# Designing a nanobody against a CBS domain-containing protein

Target, a CBS domain-containing protein: MLLVRHIMKKNVLVLTEDATVKDTLDLMLENYAGSVVIVDKETGRKPIGIVTERDILSKIVNLRKPLETPIKEIMSSPVITISPDEPVEKAAELMTEKKIKKLPVVENGELVGIITLTDIVASGVKLEEAVLRELARWFPIRKRQLMGG

Starting nanobody (both chains are numbered sequentially): QVQLVESGGGLVQTGDSLRLSCAASGRTVSITAMGWFRQAPGKERELVAAIYWNDGRTYYADFAKGRFTISRDNAKNMLYLRMSSLKPEDTAVYYCAARSFFSPDFKESNFQYWGQGTQVTVSS

Co-folded model of the target and the binder:
Amino acid sequence: MLLVRHIMKKNVLVLTEDATVKDTLDLMLENYAGSVVIVDKETGRKPIGIVTERDILSKIVNLRKPLETPIKEIMSSPVITISPDEPVEKAAELMTEKKIKKLPVVENGELVGIITLTDIVASGVKLEEAVLRELARWFPIRKRQLMGG
Amino acid sequence: QVQLVESGGGLVQTGDSLRLSCAASGRTVSITAMGWFRQAPGKERELVAAIYWNDGRTYYADFAKGRFTISRDNAKNMLYLRMSSLKPEDTAVYYCAARSFFSPDFKESNFQYWGQGTQVTVSS
């Protein structure tokens, strides 16, 4: 059985809760990343939220809020996490259920990695038909490529 | 981007102490950990010590335990390495390194930003 720990990435892009939207954007751009995990200020290792490009677009840019806004005001909280000892199928089910593409992986209350929908697909694990259907609906493949475009 | 500049290297005698410094500048708010690596001629670069930036939790390579102390000053964005009881095998170029992402590992590949290095030479 393939576990989350077998396919998770150990390098996780993070910022603390008192970082700004500007800090987050700069980090995303430098690392070509679409999301950042927000961690506690005291240790820097306990995930408390996650912020995506869509969050910034919808909550900051569209509403014309300043880039100096603290990231904790727009992060998804409480953060949804998974144990490294869970089956990969469980990660996929959770992503479908919560409509998210990334899960911080937590062991003993501390961050140990991150698992993404891309990682699960690349692993070749067989998913239940219902899970596959919801993933395809929620995270569509580019239709132009599929339609001969 | 983060820029790192080391200082404090030089020629010393066996048994001496030496303190290395590293100044970080640029987007330092994103730093999650810093560390010191070293590279002797003909060898691979190896970890000496690392420190988590927020709470100061440290990690040391076996050869450094008891002889070397890593520390930081968050307000000044400074990283330090105090080396004592220096031996000829400690002769190397010492590099300051930093990263903007979390990892439970402190391998060379876990660090994005590197200084130019400072030479430490320990004579008999």

All structures and binding effects described here are computational predictions, not measurements.

## Variant 1: F101->L, F102->R, S103->V

In the nanobody's CDR3, F101 rests against target N11 and L13, and S103 hydrogen-bonds to target N11. Between them, F102 packs against target V14, R45 and L111 and forms a backbone hydrogen bond with V12.

Replacing all three is expected to reduce affinity greatly. No reliable binding mode emerges, which suggests that this stretch anchors the interface.

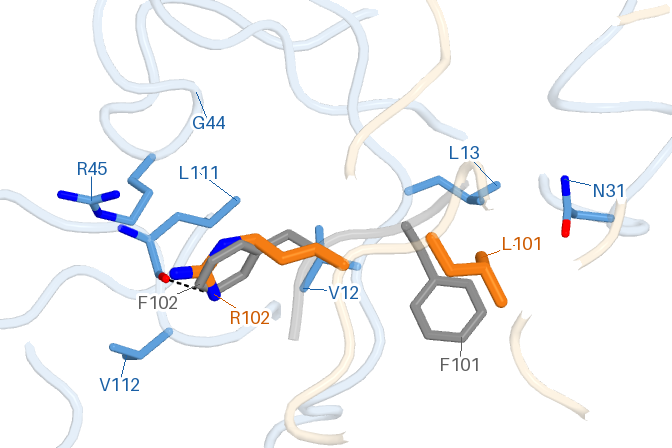
F102->R and F101->L near target V12, L13, R45 and L111, with old side chains gray, new ones orange and target residues blue. Only one of the repeated predictions is pictured each time, with dashes for its possible hydrogen bonds; the text follows the consensus of the predictions, so the two can differ.

## Variant 2: V29->I, S103->N

V29 in CDR1 touches target D23, while S103 bonds to target N11.

This pair is expected to enhance affinity. I29 keeps its contact, and N103 retains the hydrogen bond while also reaching target K10. Slightly larger side chains of similar character may fill the interface better. This variant becomes the parent sequence, the basis for further mutations and comparisons.

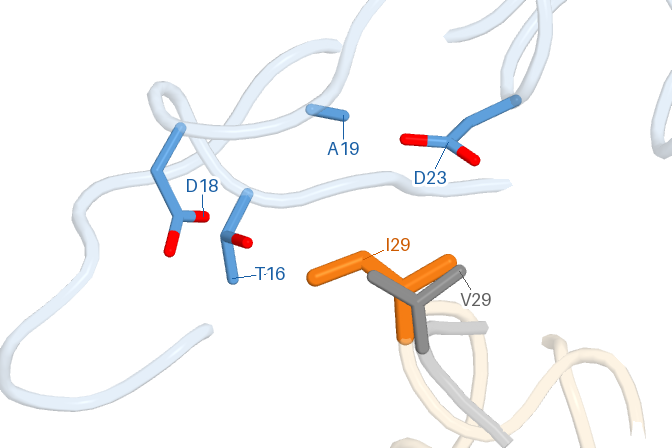
V29->I beside target D18, A19 and D23.

## Variant 3: R57->D, S100->G, N103->G

R57 in CDR2 forms a salt bridge with target E110 but lies against the like-charged target R45. S100 only grazes the target, and N103 contacts target K10 and N11.

The variant is expected to reduce affinity sharply. D57 barely reaches R45, the N103 hydrogen bond disappears, and nanobody D105 loses its salt bridge to target K10. Two glycines may also make CDR3 too flexible. The parent sequence stays.

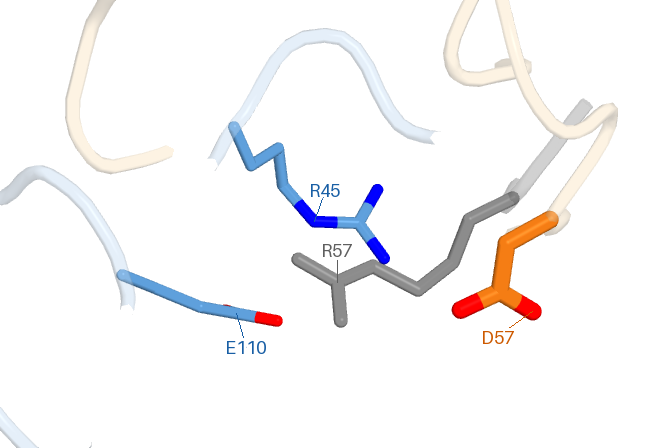
R57->D with target R45 and E110.

## Variant 4: N54->S, F102->L, N103->S, N110->L

N54 in CDR2 bonds to the backbone of target K41 and touches T43 and G44. F102 covers target V14, R45 and L111, N103 bonds to target N11, and N110 brushes that same residue.

Predicted affinity is essentially unchanged, so the parent sequence stays. L102 reproduces the phenylalanine's contacts, suggesting that an aromatic ring is unnecessary. S103 keeps the bond to N11 and L110 packs there, perhaps offsetting lost contacts with target K10, K41 and G44.

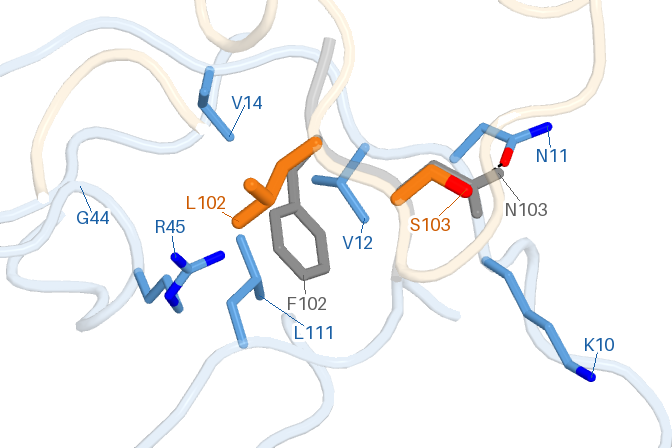
F102->L and N103->S among target N11, V12, V14 and L111.

## Variant 5: N54->S, N103->Q

N54 contacts the target's K41–G44 loop, and N103 contacts target K10 and N11.

These mutations are expected to reduce affinity greatly and are dropped. S54 touches only T43, while Q103 still meets K10 but no longer bonds to N11. Since variant 4 tolerates S54, the likelier culprit is glutamine, whose extra methylene may misplace the amide.

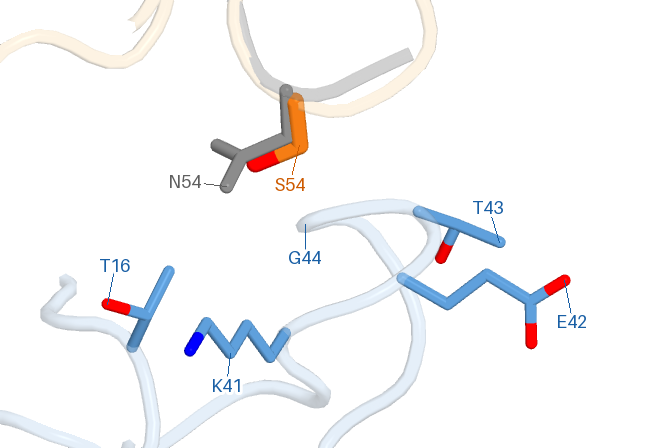
N54->S beside target K41, T43 and G44.

## Variant 6: I29->V, T32->V, N54->G, S100->Q

I29 packs against target D23, and N54 against target T43 and G44. T32 and S100 both skim target V14.

Together, the mutations are expected to reduce affinity. V32 now packs against V14, and Q100 reaches target L27 and hydrogen-bonds to N31, but G54 gives up nearly all contact with the target loop. That loss or the smaller V29 may outweigh the gains. None is retained.

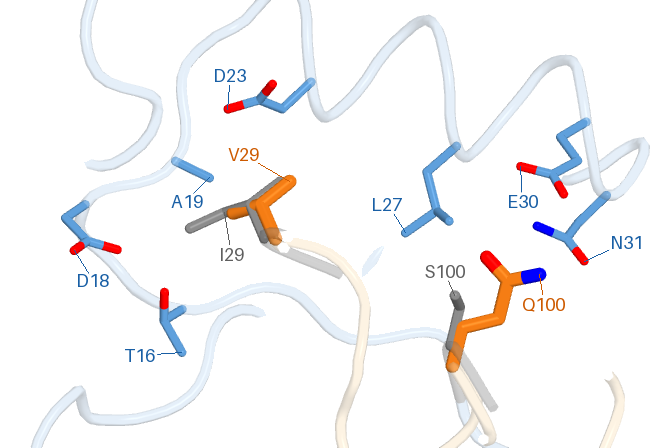
S100->Q and I29->V with target D23, L27 and N31.

## Variant 7: Y52->V, N54->R, F102->R, D105->E

Y52 in CDR2 and F102 both lean on target R45. N54 bonds to the target K41 backbone, and D105 pairs with target K10.

This combination is expected to reduce affinity, leaving the parent sequence in place. R54 adds contact with target T16. R102 gains a salt bridge to target E110 and a bond to the L111 backbone, but brings positive charge near R45. V52 and E105 make no lasting contact, so losses there may contribute.

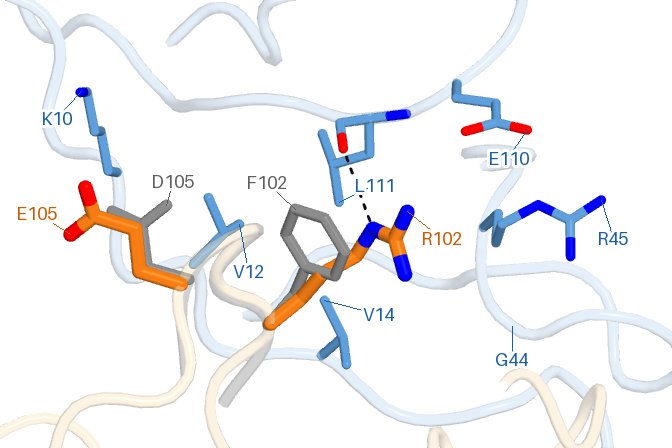
F102->R and D105->E with target K10, R45, E110 and L111.

## Variant 8: F102->N, N103->E

F102 lies across target V14, R45 and L111, and its neighbor N103 bonds to target N11.

The pair is expected to reduce affinity and is discarded. N102 bonds to the L111 backbone but loses R45, and a polar amide probably suits this largely hydrophobic patch poorly. E103 bonds to the N11 backbone, yet forms no salt bridge with target K10, and nanobody D105 loses its own.

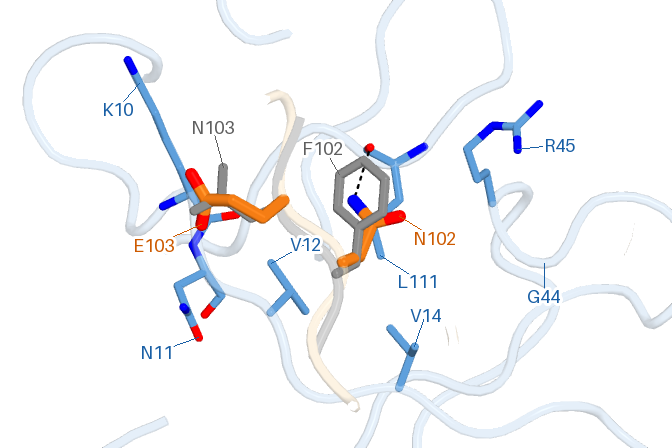
F102->N and N103->E near target K10, N11, V14 and L111.

## Variant 9: R57->K, F102->L, E108->P

R57 touches target R45 and pairs with target E110. F102 occupies the patch around target V14, while E108 in CDR3 has no persistent target contact.

The variant is expected to enhance affinity and becomes the parent sequence. L102 preserves its predecessor's contacts, and nanobody F101 gains target V12. However, K57 loses the salt bridge while remaining near R45, so contacts alone hardly explain the gain. P108 stays off the target but might stiffen the loop.

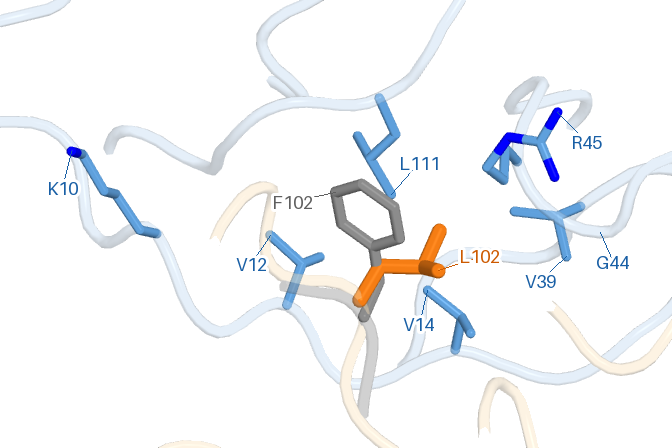
F102->L among target V12, V14, R45 and L111.

## Variant 10: R27->K, Y52->D, N54->R, Y113->K

R27 in CDR1 touches target D26 and forms a salt bridge with E30, to which Y113 in CDR3 hydrogen-bonds. Y52 rests on target R45, and N54 on the adjacent target loop.

These mutations are expected to reduce affinity greatly, and all are dropped. Salt bridges do form: K27 with target D26, D52 with target R45 and K113 with target E30. But K27 approaches target K22, R54 approaches R45, and nanobody L102 no longer packs against R45. Exposed ion pairs probably cannot repay the repulsion and lost packing.

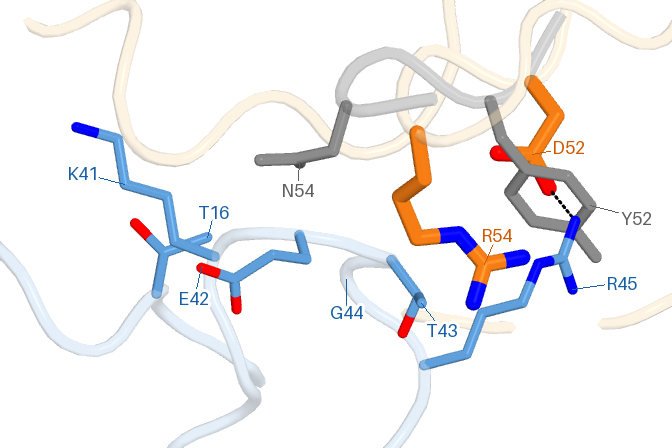
N54->R and Y52->D near target T43, G44 and R45.

## Variant 11: T32->V, N54->S, P104->L, N110->L

T32 lightly touches target V14, and N54 bonds to the target K41 backbone. In CDR3, P104 grazes target K10 and V112, and N110 grazes target N11.

This set is expected to enhance affinity and gives the new parent sequence. V32 packs against V14, plausibly a better match than polar threonine, and nanobody N103 gains a bond to the K10 backbone. Both leucines remain peripheral, and S54 touches only target T43. The K41 bond and the salt bridge from nanobody D105 are lost, so neither appears essential.

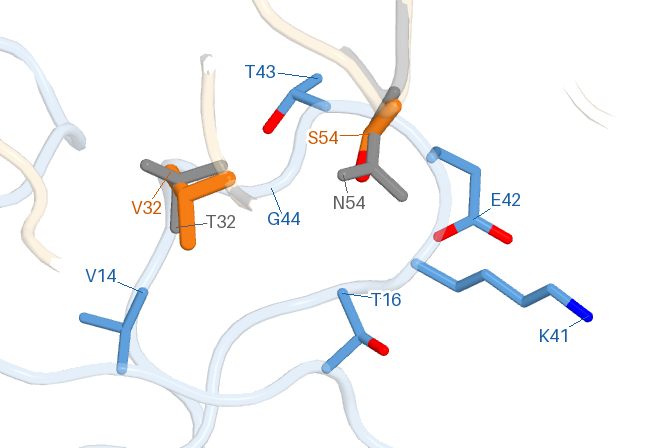
N54->S and T32->V with target V14, K41 and T43.

## Variant 12: S30->L, S100->V, F101->W, L102->Q

S30 in CDR1 skims target L15 and L27, and S100 now shares a backbone hydrogen bond with target V14. F101 contacts target N11, V12, L13 and N31, while L102 covers target V14, R45 and L111.

The changes are expected to reduce affinity and are not kept. L30 packs against L27 and W101 bonds to N31, but V100 loses the backbone bond and Q102 loses R45. Nanobody I29, V32 and Q112 also lose contacts, suggesting that the added bulk shifts the fit.

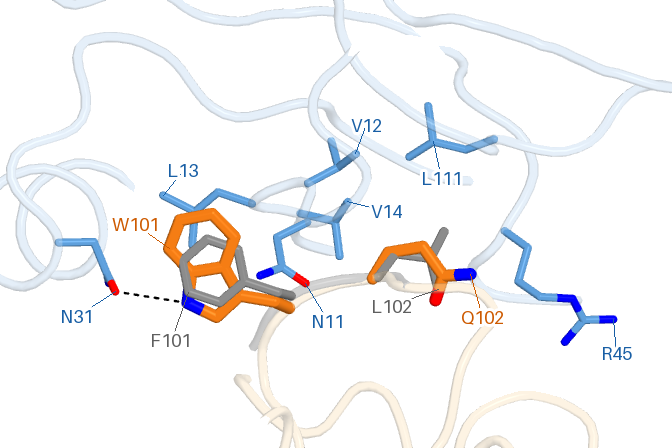
L102->Q and F101->W with target L13, V14, N31 and R45.

## Variant 13: Y52->V, L102->G, L110->I

Y52 and L102 both pack against target R45, with L102 also touching target V14 and L111. L110 barely meets target N11.

The variant is expected to reduce affinity sharply, so the parent sequence stays. G102 keeps the backbone bond to target V12 but has no side chain to pack, V52 scarcely reaches R45, and I110 remains peripheral. Nanobody N103 also loses both hydrogen bonds. Backbone pairing apparently needs support from side-chain packing.

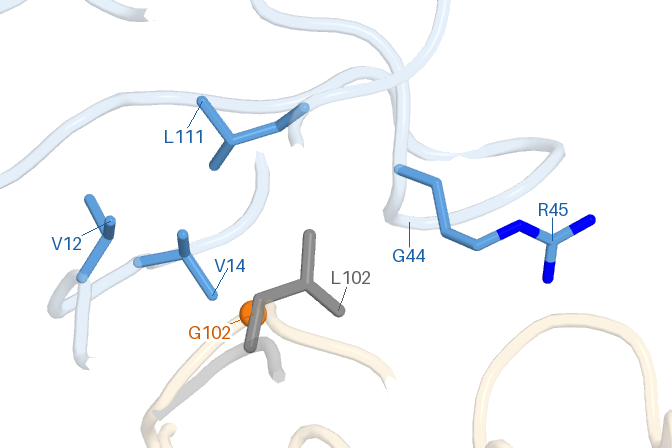
L102->G beside target V12, V14, R45 and L111.

## Variant 14: S54->N, D55->I

Both CDR2 residues touch target T43, and D55 also forms a salt bridge with target R45.

This pair is expected to reduce affinity greatly and is set aside. N54 restores the bond to the target K41 backbone, but I55 cannot pair with R45, and nanobody Y52 loses its contact there. Because earlier parent sequences carry N54, removing the aspartate is the likelier cause.

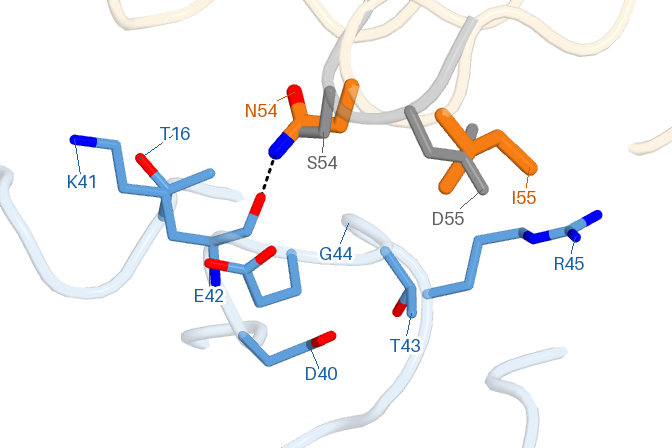
S54->N and D55->I near target K41, T43 and R45.

## Variant 15: S54->N, L102->F, N103->Y, Q112->G

S54 touches target T43, and L102 fills the patch around target V14. N103 bonds to target K10 and N11, and Q112 in CDR3 bonds to target N31.

A large reduction in affinity is expected, and no dependable complex is predicted. Since N54 and F102 both occur in earlier parent sequences, suspicion falls on bulky Y103 or the missing Q112 side chain. The parent sequence stays.

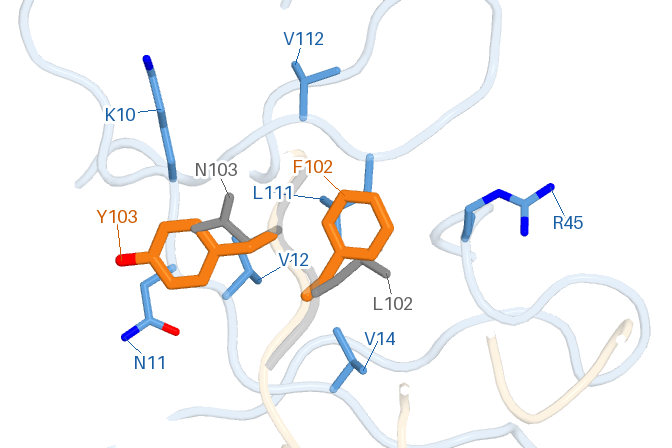
L102->F and N103->Y with target K10, N11, V14 and L111.

## What the predictions favor

The best design is variant 11, which accumulates the mutations of variants 2, 9 and 11. It is expected to enhance affinity greatly over the starting nanobody, and its interface is modelled with confidence.

Final sequence: QVQLVESGGGLVQTGDSLRLSCAASGRTISIVAMGWFRQAPGKERELVAAIYWSDGKTYYADFAKGRFTISRDNAKNMLYLRMSSLKPEDTAVYYCAARSFLNLDFKPSLFQYWGQGTQVTVSS

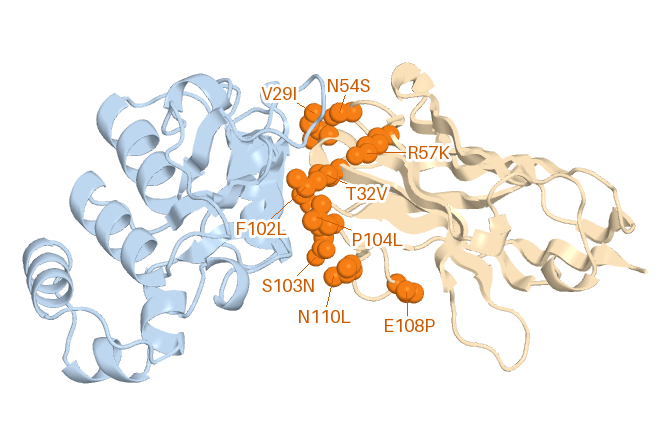
The final complex, with the target pale blue, the nanobody pale orange and side chains that differ from the start as orange spheres.

Because mutations are made in groups, individual preferences are inferences. The predictions favor an interface centered on nanobody residues 100–103, with backbone hydrogen bonds to target V12 and V14. Position 101 carries phenylalanine against target L13. Position 102 suits leucine or phenylalanine against target V14, R45 and L111, while position 103 suits a compact polar side chain, asparagine or serine, that bonds to target N11.

Around this core, the predictions favor keeping nanobody Y52 and D55 to give target R45 both aromatic packing and a countercharge. Small hydrophobic residues at 29 and 32 and serine at 54 complete the fit, while nanobody R27, Q112 and Y113 engage the target helix at D26, E30 and N31.

The predictions disfavor glycine at the central contacts, polar or charged residues at 102, long side chains at 103, and extra positive charge near target R45. New salt bridges appear to be a poor trade for established packing.